Interviewer: Our starting design is a nanobody against a VapC family toxin from a type II toxin-antitoxin system of uncultured Jannaschia sp.

Target: MLLDTHVLIWAMLAPDLLSGSARDALLDATERCVSAASLYEITCKAMLGKWPEVEKLLSVDLDTRLRSDGFEVIPASGAVMELAGRLAWAHRDPFDRIIVATALERAMPVVSKDETLDTVPGGRVQRIW

Nanobody: QVQLQESGGGLVQPGGSLRLSCAASGRSISSYAMSWFRQAPGKEREFVAVALPLLGRTFYADSVQGRFTVSRDDAKNTVYLQMNSLKPEDTAVYYCAIIKIDRDGDVYSYWGQGTQVTVSA

Co-folded model of the target and the binder:
């Protein structure tokens, strides 16, 4: 399964915001994946000064820590980035488009609260929430 | 509200060990990231370790990796920091903290009063 950025943050810092299904999927998963785009999104938000304590946590190399904890951090390949740009999907958020393109390429469901993912044409994205 | 009380600090020789405890009251810690920070005199407070609430994940500052172990006992509402191979640079006041993000994405934290750890010959 592929986590969206909010689900990753909530799993770390606010698991009571996860749905029962999302929590169960995370606990039972044989494979937990995140996009490298989510790591950029988190660190970018921390650098805007909203999260001084989270910024200190991020100083411990989040990529390395996630990998050592059994997460797969999926890079945004050229092919994924081109697919993200070409998606016939009205939603324009680049992070969401990269996450969706990654899920399609890897044939993975996405753990996400965002019902907008259900609007990907052809129902090609399975969302867990 | 959650109240945090640290204990287990003291004076120890280099190479020695200490175990810090942080007892939480008012709420269960099962849904919180439980962190240790430290502050040496004249320095900024720095991250030491965190025990995340989901999946049992732990993260450490590079300066303590391999020497310190954070653990949690949710049934006792307590988090621990086992500190081994202590060095004089580990001398600081150690704080237990809860870090949480709310529904709006704002971060807030609660801090204990701190416990002094002194590593000297």
């Amino acid at each position: 399964m592929l986590l969206d950025t909010h689900v990753l943050i909530w799993a770390m810092l606010a698991p009571d915001l996860l749905s029962g299904s999302a929590r169960d999927a995370l606990l039972d998963a044989t494979e937990r994946c995140v996009s490298a785009a989510s790591l950029y999104e988190i660190t970018c938000k921390a650098m805007l000064g909203k999260w001084p304590e989270v910024e200190k946590l991020l100083s411990v190399d989040l990529d390395t820590r996630l990998r050592s904890d059994g997460f797969e951090v999926i890079p945004a390949s050229g092919a994924v980035m081109e697919l993200a740009g070409r998606l016939a999907w009205a939603h324009r958020d680049p992070f969401d488009r990269i996450i969706v393109a990654t899920a399609l390429e890897r044939a993975m469901p996405v753990v996400s609260k965002d019902e907008t993912l259900d609007t990907v044409p052809g129902g090609r994205v399975q969302r867990i929430w | 509200q959650v109240q945090l009380q640290e204990s287990g600090g003291g004076l120890v020789q280099p190479g020695g060990s200490l175990r810090l405890s942080c007892a939480a009251s008012g709420r269960s810690i099962s849904s919180y990231a439980m962190s240790w920070f430290r502050q040496a005199p004249g320095k900024e407070r720095e991250f030491v370790a965190v025990a995340l609430p989901l999946l049992g994940r732990t993260f450490y500052a590079d300066s303590v990796q391999g020497r310190f172990t954070v653990s949690r006992d949710d049934a006792k509402n307590t988090v621990y920091l086992q500190m081994n191979s202590l060095k004089p640079e580990d001398t600081a006041v150690y704080y237990c903290a809860i870090i949480k993000i709310d529904r709006d994405g704002d971060v807030y934290s609660y801090w204990g009063q701190g416990t002094q750890v002194t590593v000297s010959a």

How does it sit?

Designer: Its CDR2 loop lies against target Met12, Pro15, Leu27 and Phe71, its CDR3 against target Leu13 and Trp51, and its framework against target Leu57. Numbering is sequential along each chain. All structures and outcomes here come from computation, not experiment.

Interviewer: If Arg57Met were the only difference, would binding remain the same?

Designer: No, it is predicted to increase greatly. In CDR2, arginine hydrogen-bonds to the backbone of target Asp69 but sits near the target's positive Arg32. Methionine packs against target Asp69 and Phe71. Replacing charge repulsion with hydrophobic contact probably outweighs the lost bond. This design becomes the incumbent.

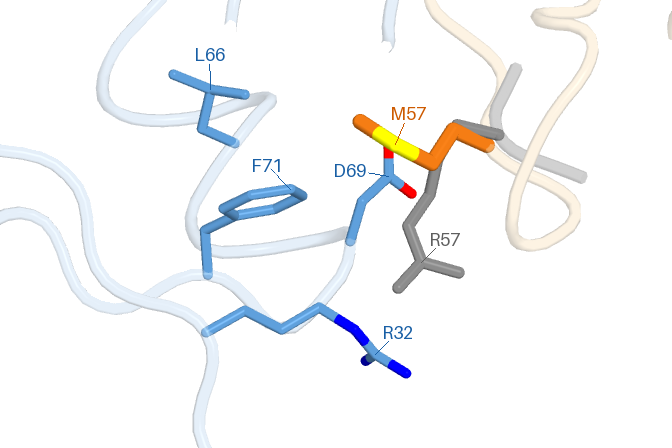
Arg57Met, with the old side chain gray, the new one orange, and target Arg32, Asp69 and Phe71 blue. Here and below, any dashes link polar atoms that lie close in one sampled model; the text counts only contacts that most of the models share.

Interviewer: Does Leu52Tyr/Leu55Tyr/Val107Trp represent an improvement in binding?

Designer: No, a large predicted regression. The original side chains meet target Met12, Phe71 and Trp51, respectively. The bulky replacements may not fit, but the nanobody cannot be placed reliably, so contacts offer no explanation.

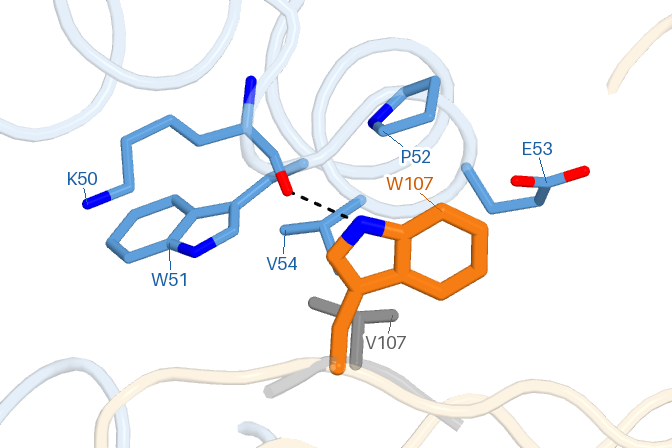
Val107Trp with target Trp51, Glu53 and Val54.

Interviewer: Would swapping the incumbent for Thr58Arg/Ile101Leu/Ser109Val improve our hit?

Designer: Yes, a predicted improvement, and all three carry forward. In CDR3, Leu101 keeps target Leu13 and adds Ala14, while Val109 rests against target Glu53, where the incumbent's serine has no stable contact. Binder position 58 only grazes target Asp69 either way. The added packing may explain the gain, though no mutation is isolated.

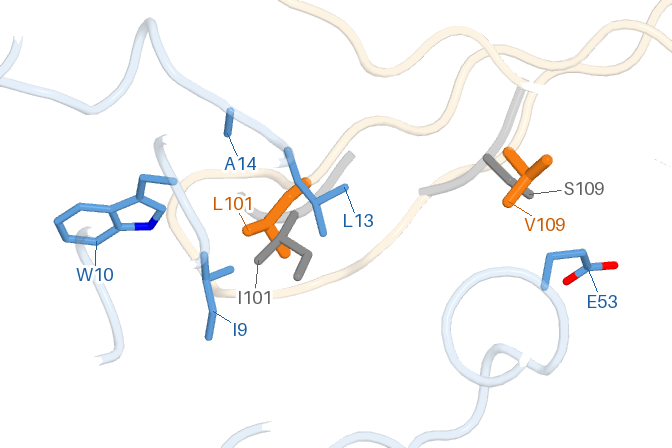
Ile101Leu and Ser109Val with target Leu13, Ala14 and Glu53.

Interviewer: What is your verdict on Leu52Thr: a help, a hindrance, or neither?

Designer: A hindrance, by prediction. This CDR2 position still touches target Met12, but binder Pro53 loses that residue and binder Leu55 shifts from target Leu27 to Leu26. The smaller, more polar threonine probably covers this hydrophobic spot less well.

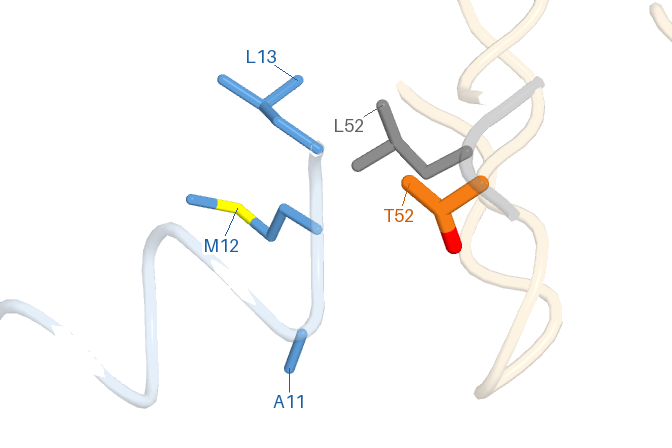
Leu52Thr with target Ala11, Met12 and Leu13.

Interviewer: Does Leu54Phe/Leu55Ile confer improved recognition of the target?

Designer: No, modelled recognition worsens. In CDR2, Phe54 keeps target Ala11, Pro15 and Leu27 and adds Leu18, Arg23 and Leu26. Ile55, however, gives up target Leu27 and Arg32, retaining only Phe71. Its branch next to the backbone may be a poor shape here.

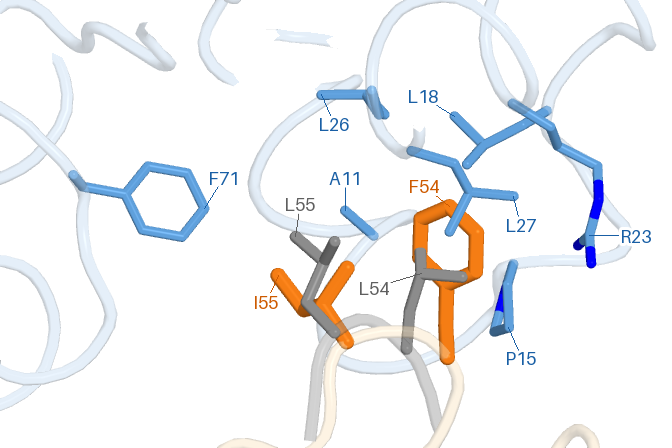
Leu54Phe/Leu55Ile with target Leu18, Arg23, Leu26, Leu27 and Phe71.

Interviewer: If Leu55Ile/Arg58Thr/Val107Phe were the only difference from the incumbent, would binding stay the same?

Designer: No, it is expected to fall sharply. Ile55 again retains only target Phe71. Thr58 gains a backbone hydrogen bond to target Arg65. Phe107 reaches target Leu13 while binder Leu101 loses it, suggesting that the ring displaces its CDR3 neighbour. The individual costs cannot be separated.

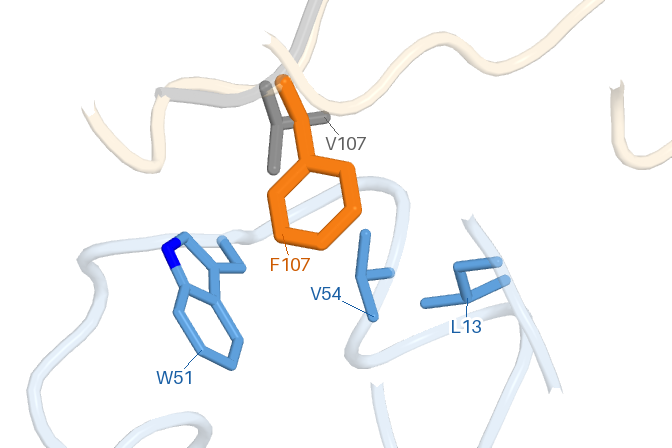
Val107Phe with target Leu13, Trp51 and Val54.

Interviewer: Is Ala33Pro/Leu54Phe an improvement in binding?

Designer: Yes, a computed improvement, and the new incumbent. In CDR1, Pro33 settles against target Leu13, which alanine merely brushes. Phe54 again extends to target Leu18, Arg23 and Leu26, a largely hydrophobic patch suited to a broad ring. This points to Leu55Ile as Phe54's harmful partner earlier, although proline could account for the gain here.

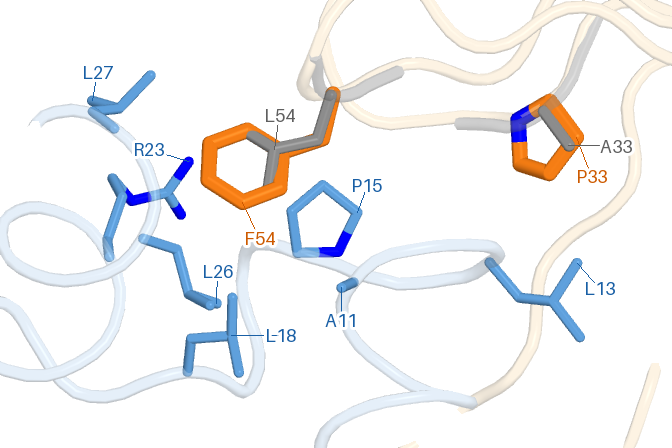
Ala33Pro/Leu54Phe with target Leu13, Pro15, Leu18, Arg23 and Leu26.

Interviewer: Would trading the incumbent for Leu101Met improve our hit?

Designer: Yes, the prediction improves, and methionine stays. It keeps target Leu13 and Ala14 and adds Ile9 and Trp51. A longer, flexible, unbranched chain plausibly threads between these hydrophobic residues more easily, though some framework contacts also shift.

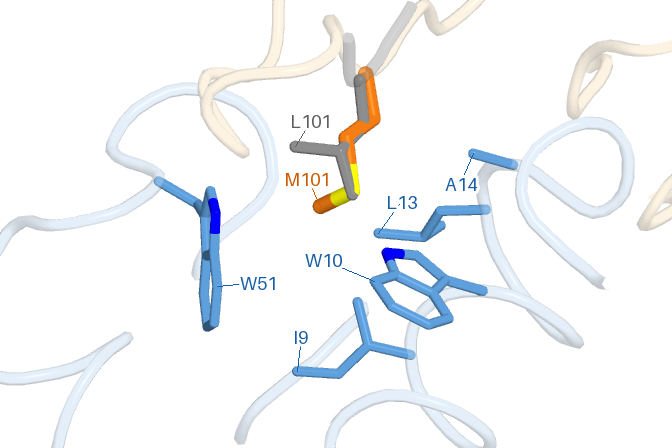
Leu101Met with target Ile9, Leu13, Ala14 and Trp51.

Interviewer: Is Leu55Phe a help, a hindrance, or neither?

Designer: A major predicted hindrance. Both side chains meet target Leu26, Leu27, Arg32 and Phe71, but contacts elsewhere suffer. Binder Arg58 loses a backbone hydrogen bond to target Asp69, binder Phe59 leaves target Met12, and binder Met101 leaves target Leu13. The ring may wedge the surfaces apart.

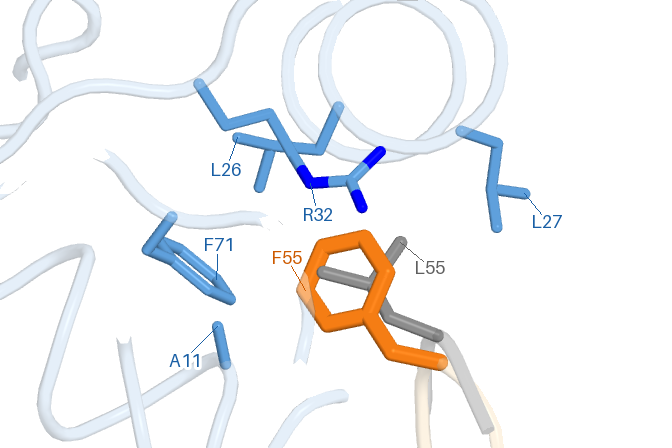
Leu55Phe with target Leu26, Leu27, Arg32 and Phe71.

Interviewer: Does Phe59Leu give better recognition?

Designer: No, predicted recognition worsens. This CDR2 phenylalanine spans target Met12, Leu57, Leu62 and Arg65, whereas leucine reaches only Arg65. It seems too small to bridge the hydrophobic residues.

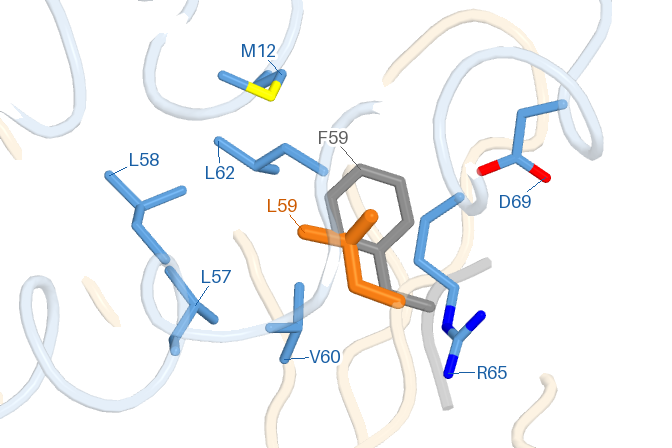
Phe59Leu with target Met12, Leu57, Leu62 and Arg65.

Interviewer: With Val50Tyr/Gly105Pro as the only difference, would binding hold steady?

Designer: No, it is predicted to drop steeply. In CDR2, Tyr50 keeps valine's contact with target Leu57 and hydrogen-bonds to the target backbone at Lys56 and Leu57, but binder Phe47 and Phe59 lose target Leu57 and Leu62, respectively. In CDR3, proline touches target Trp51 but loses glycine's backbone hydrogen bond to it. Crowding or a constrained loop could outweigh the new bonds.

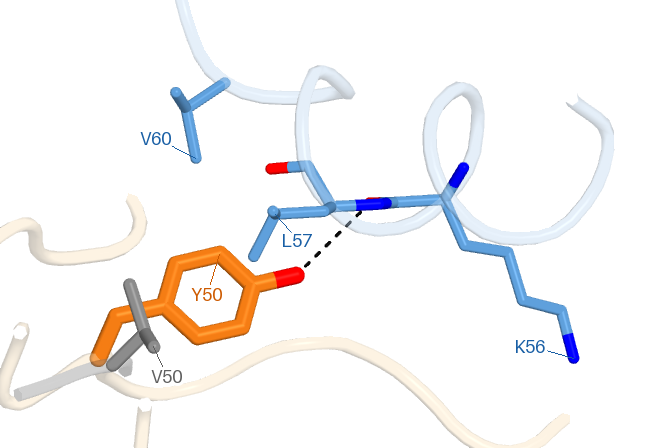
Val50Tyr with target Lys56, Leu57 and Val60.

Interviewer: Does Met101Tyr/Gly105Leu/Tyr108Lys represent an improvement?

Designer: No, a severe computed regression. Within CDR3, Tyr101 has the same partners as methionine, Leu105 keeps the backbone bond to target Trp51, and Lys108 loses only a glancing touch of target Glu53. The contacts do not explain the drop.

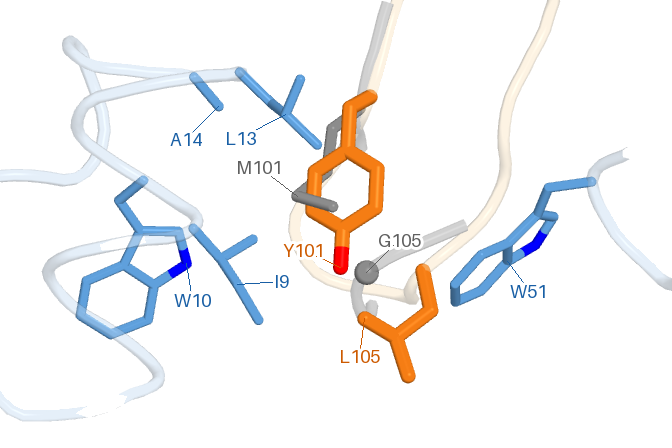
Met101Tyr and Gly105Leu with target Ile9, Leu13, Ala14 and Trp51.

Interviewer: Would switching to Val50Leu improve our hit?

Designer: No, a large setback is predicted. Both residues lie against target Leu57, so the contacts reveal no cause. Since the tyrosine design also fares badly, I infer there is little room beyond valine.

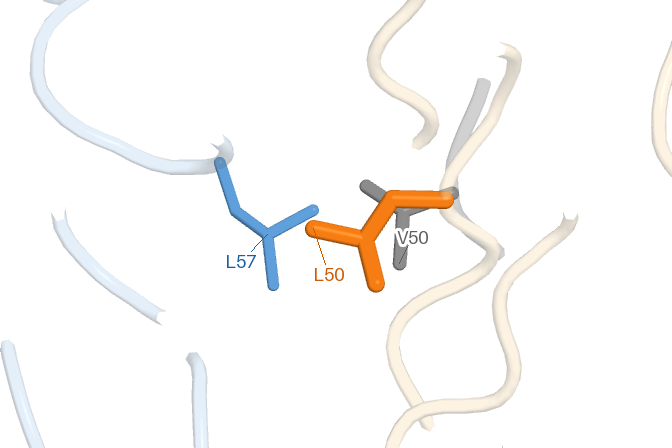
Val50Leu with target Leu57.

Interviewer: And your verdict on Phe59Tyr/Arg103Ile/Val109Ile: help, hindrance, or neither?

Designer: A modelled hindrance. Tyr59 hydrogen-bonds to target Asp69 but abandons Met12, Leu57 and Leu62. In CDR3, Ile103 makes firmer contact with target Leu17, while Ile109 loses valine's backbone bond to target Glu53. The lost hydrophobic packing echoes Phe59Leu and is a plausible cause, though not an isolated one.

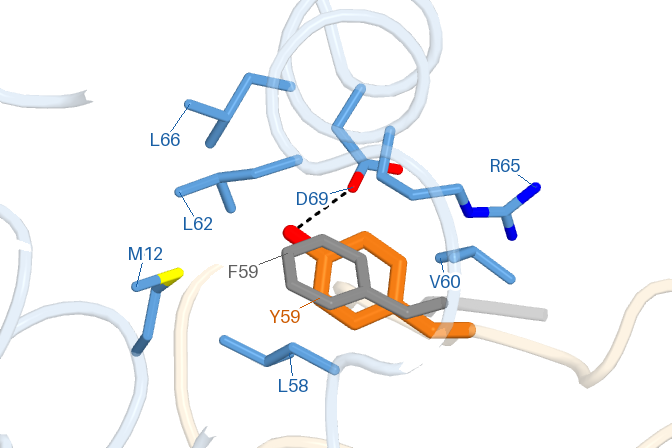
Phe59Tyr with target Met12, Leu62, Arg65 and Asp69.

Interviewer: Does Arg58Asn/Gly105Ala confer improved recognition?

Designer: No, computed recognition worsens. The two positions keep their backbone bonds, to target Asp69 and Trp51 respectively. Binder Ile99 loses target Val54 and binder Met101 loses target Ala14, while the framework gains contacts. CDR3 may sit differently, but the cause is unclear.

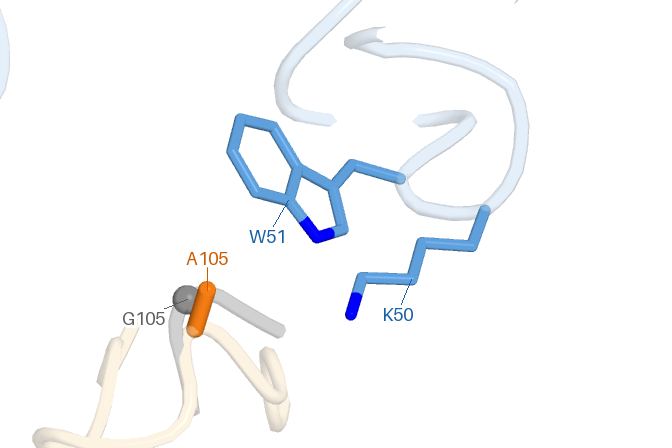
Gly105Ala with target Lys50 and Trp51.

Interviewer: If Leu52Glu were the only difference, would binding remain the same?

Designer: No, it is expected to decrease greatly. Glutamate still touches target Met12, but binder Ser31, Pro53 and Leu55 lose target Asp16, Pro15 and Leu27, respectively. Burying a charge against methionine is probably costly, consistent with the milder penalty for threonine.

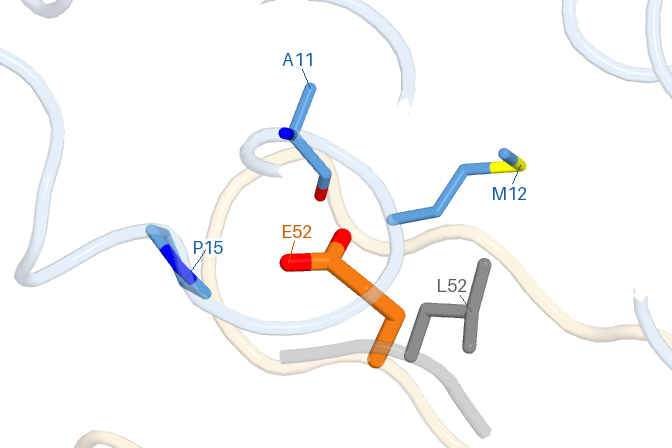
Leu52Glu with target Ala11, Met12 and Pro15.

Interviewer: Which design is best overall?

Designer: The one carrying Ala33Pro/Leu54Phe/Arg57Met/Thr58Arg/Ile101Met/Ser109Val. It is predicted to bind far better than the start, with a confidently modelled interface.

Its sequence is: QVQLQESGGGLVQPGGSLRLSCAASGRSISSYPMSWFRQAPGKEREFVAVALPFLGMRFYADSVQGRFTVSRDDAKNTVYLQMNSLKPEDTAVYYCAIIKMDRDGDVYVYWGQGTQVTVSA

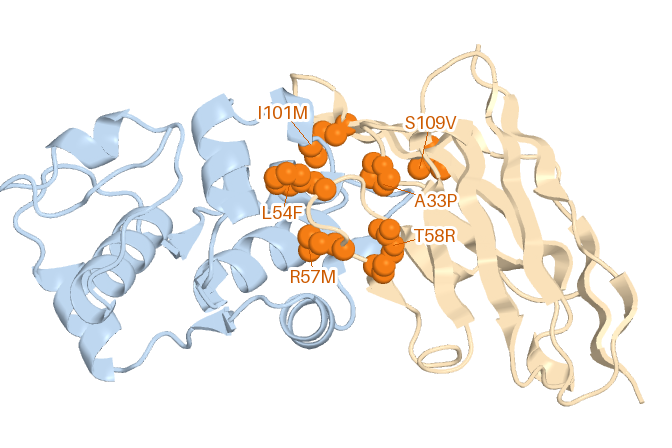
The final complex, with the target pale blue, the binder pale orange and the changed side chains as orange spheres.

Interviewer: What does this target want from a binder?

Designer: The predictions favor hydrophobic side chains sized to each site. The clearest gains are binder Met57 against target Phe71, with no positive charge beside target Arg32, and flexible binder Met101 between target Ile9, Leu13 and Trp51.

In CDR2, they favor compact Val50 on target Leu57, nonpolar Leu52 on target Met12, Leu55 between target Leu27 and Phe71, and Phe59 spanning target Met12 and Leu62. Binder Pro33, Phe54, Arg58 and Val109 have support only in combination, as does keeping Gly105 and Val107 beside target Trp51.

On the binder, they disfavor extra bulk at 50, polarity at 52, an aromatic ring or probably isoleucine at 55, and replacements at 59 that give up its hydrophobic reach. New hydrogen bonds do not rescue these designs when the surrounding packing is lost.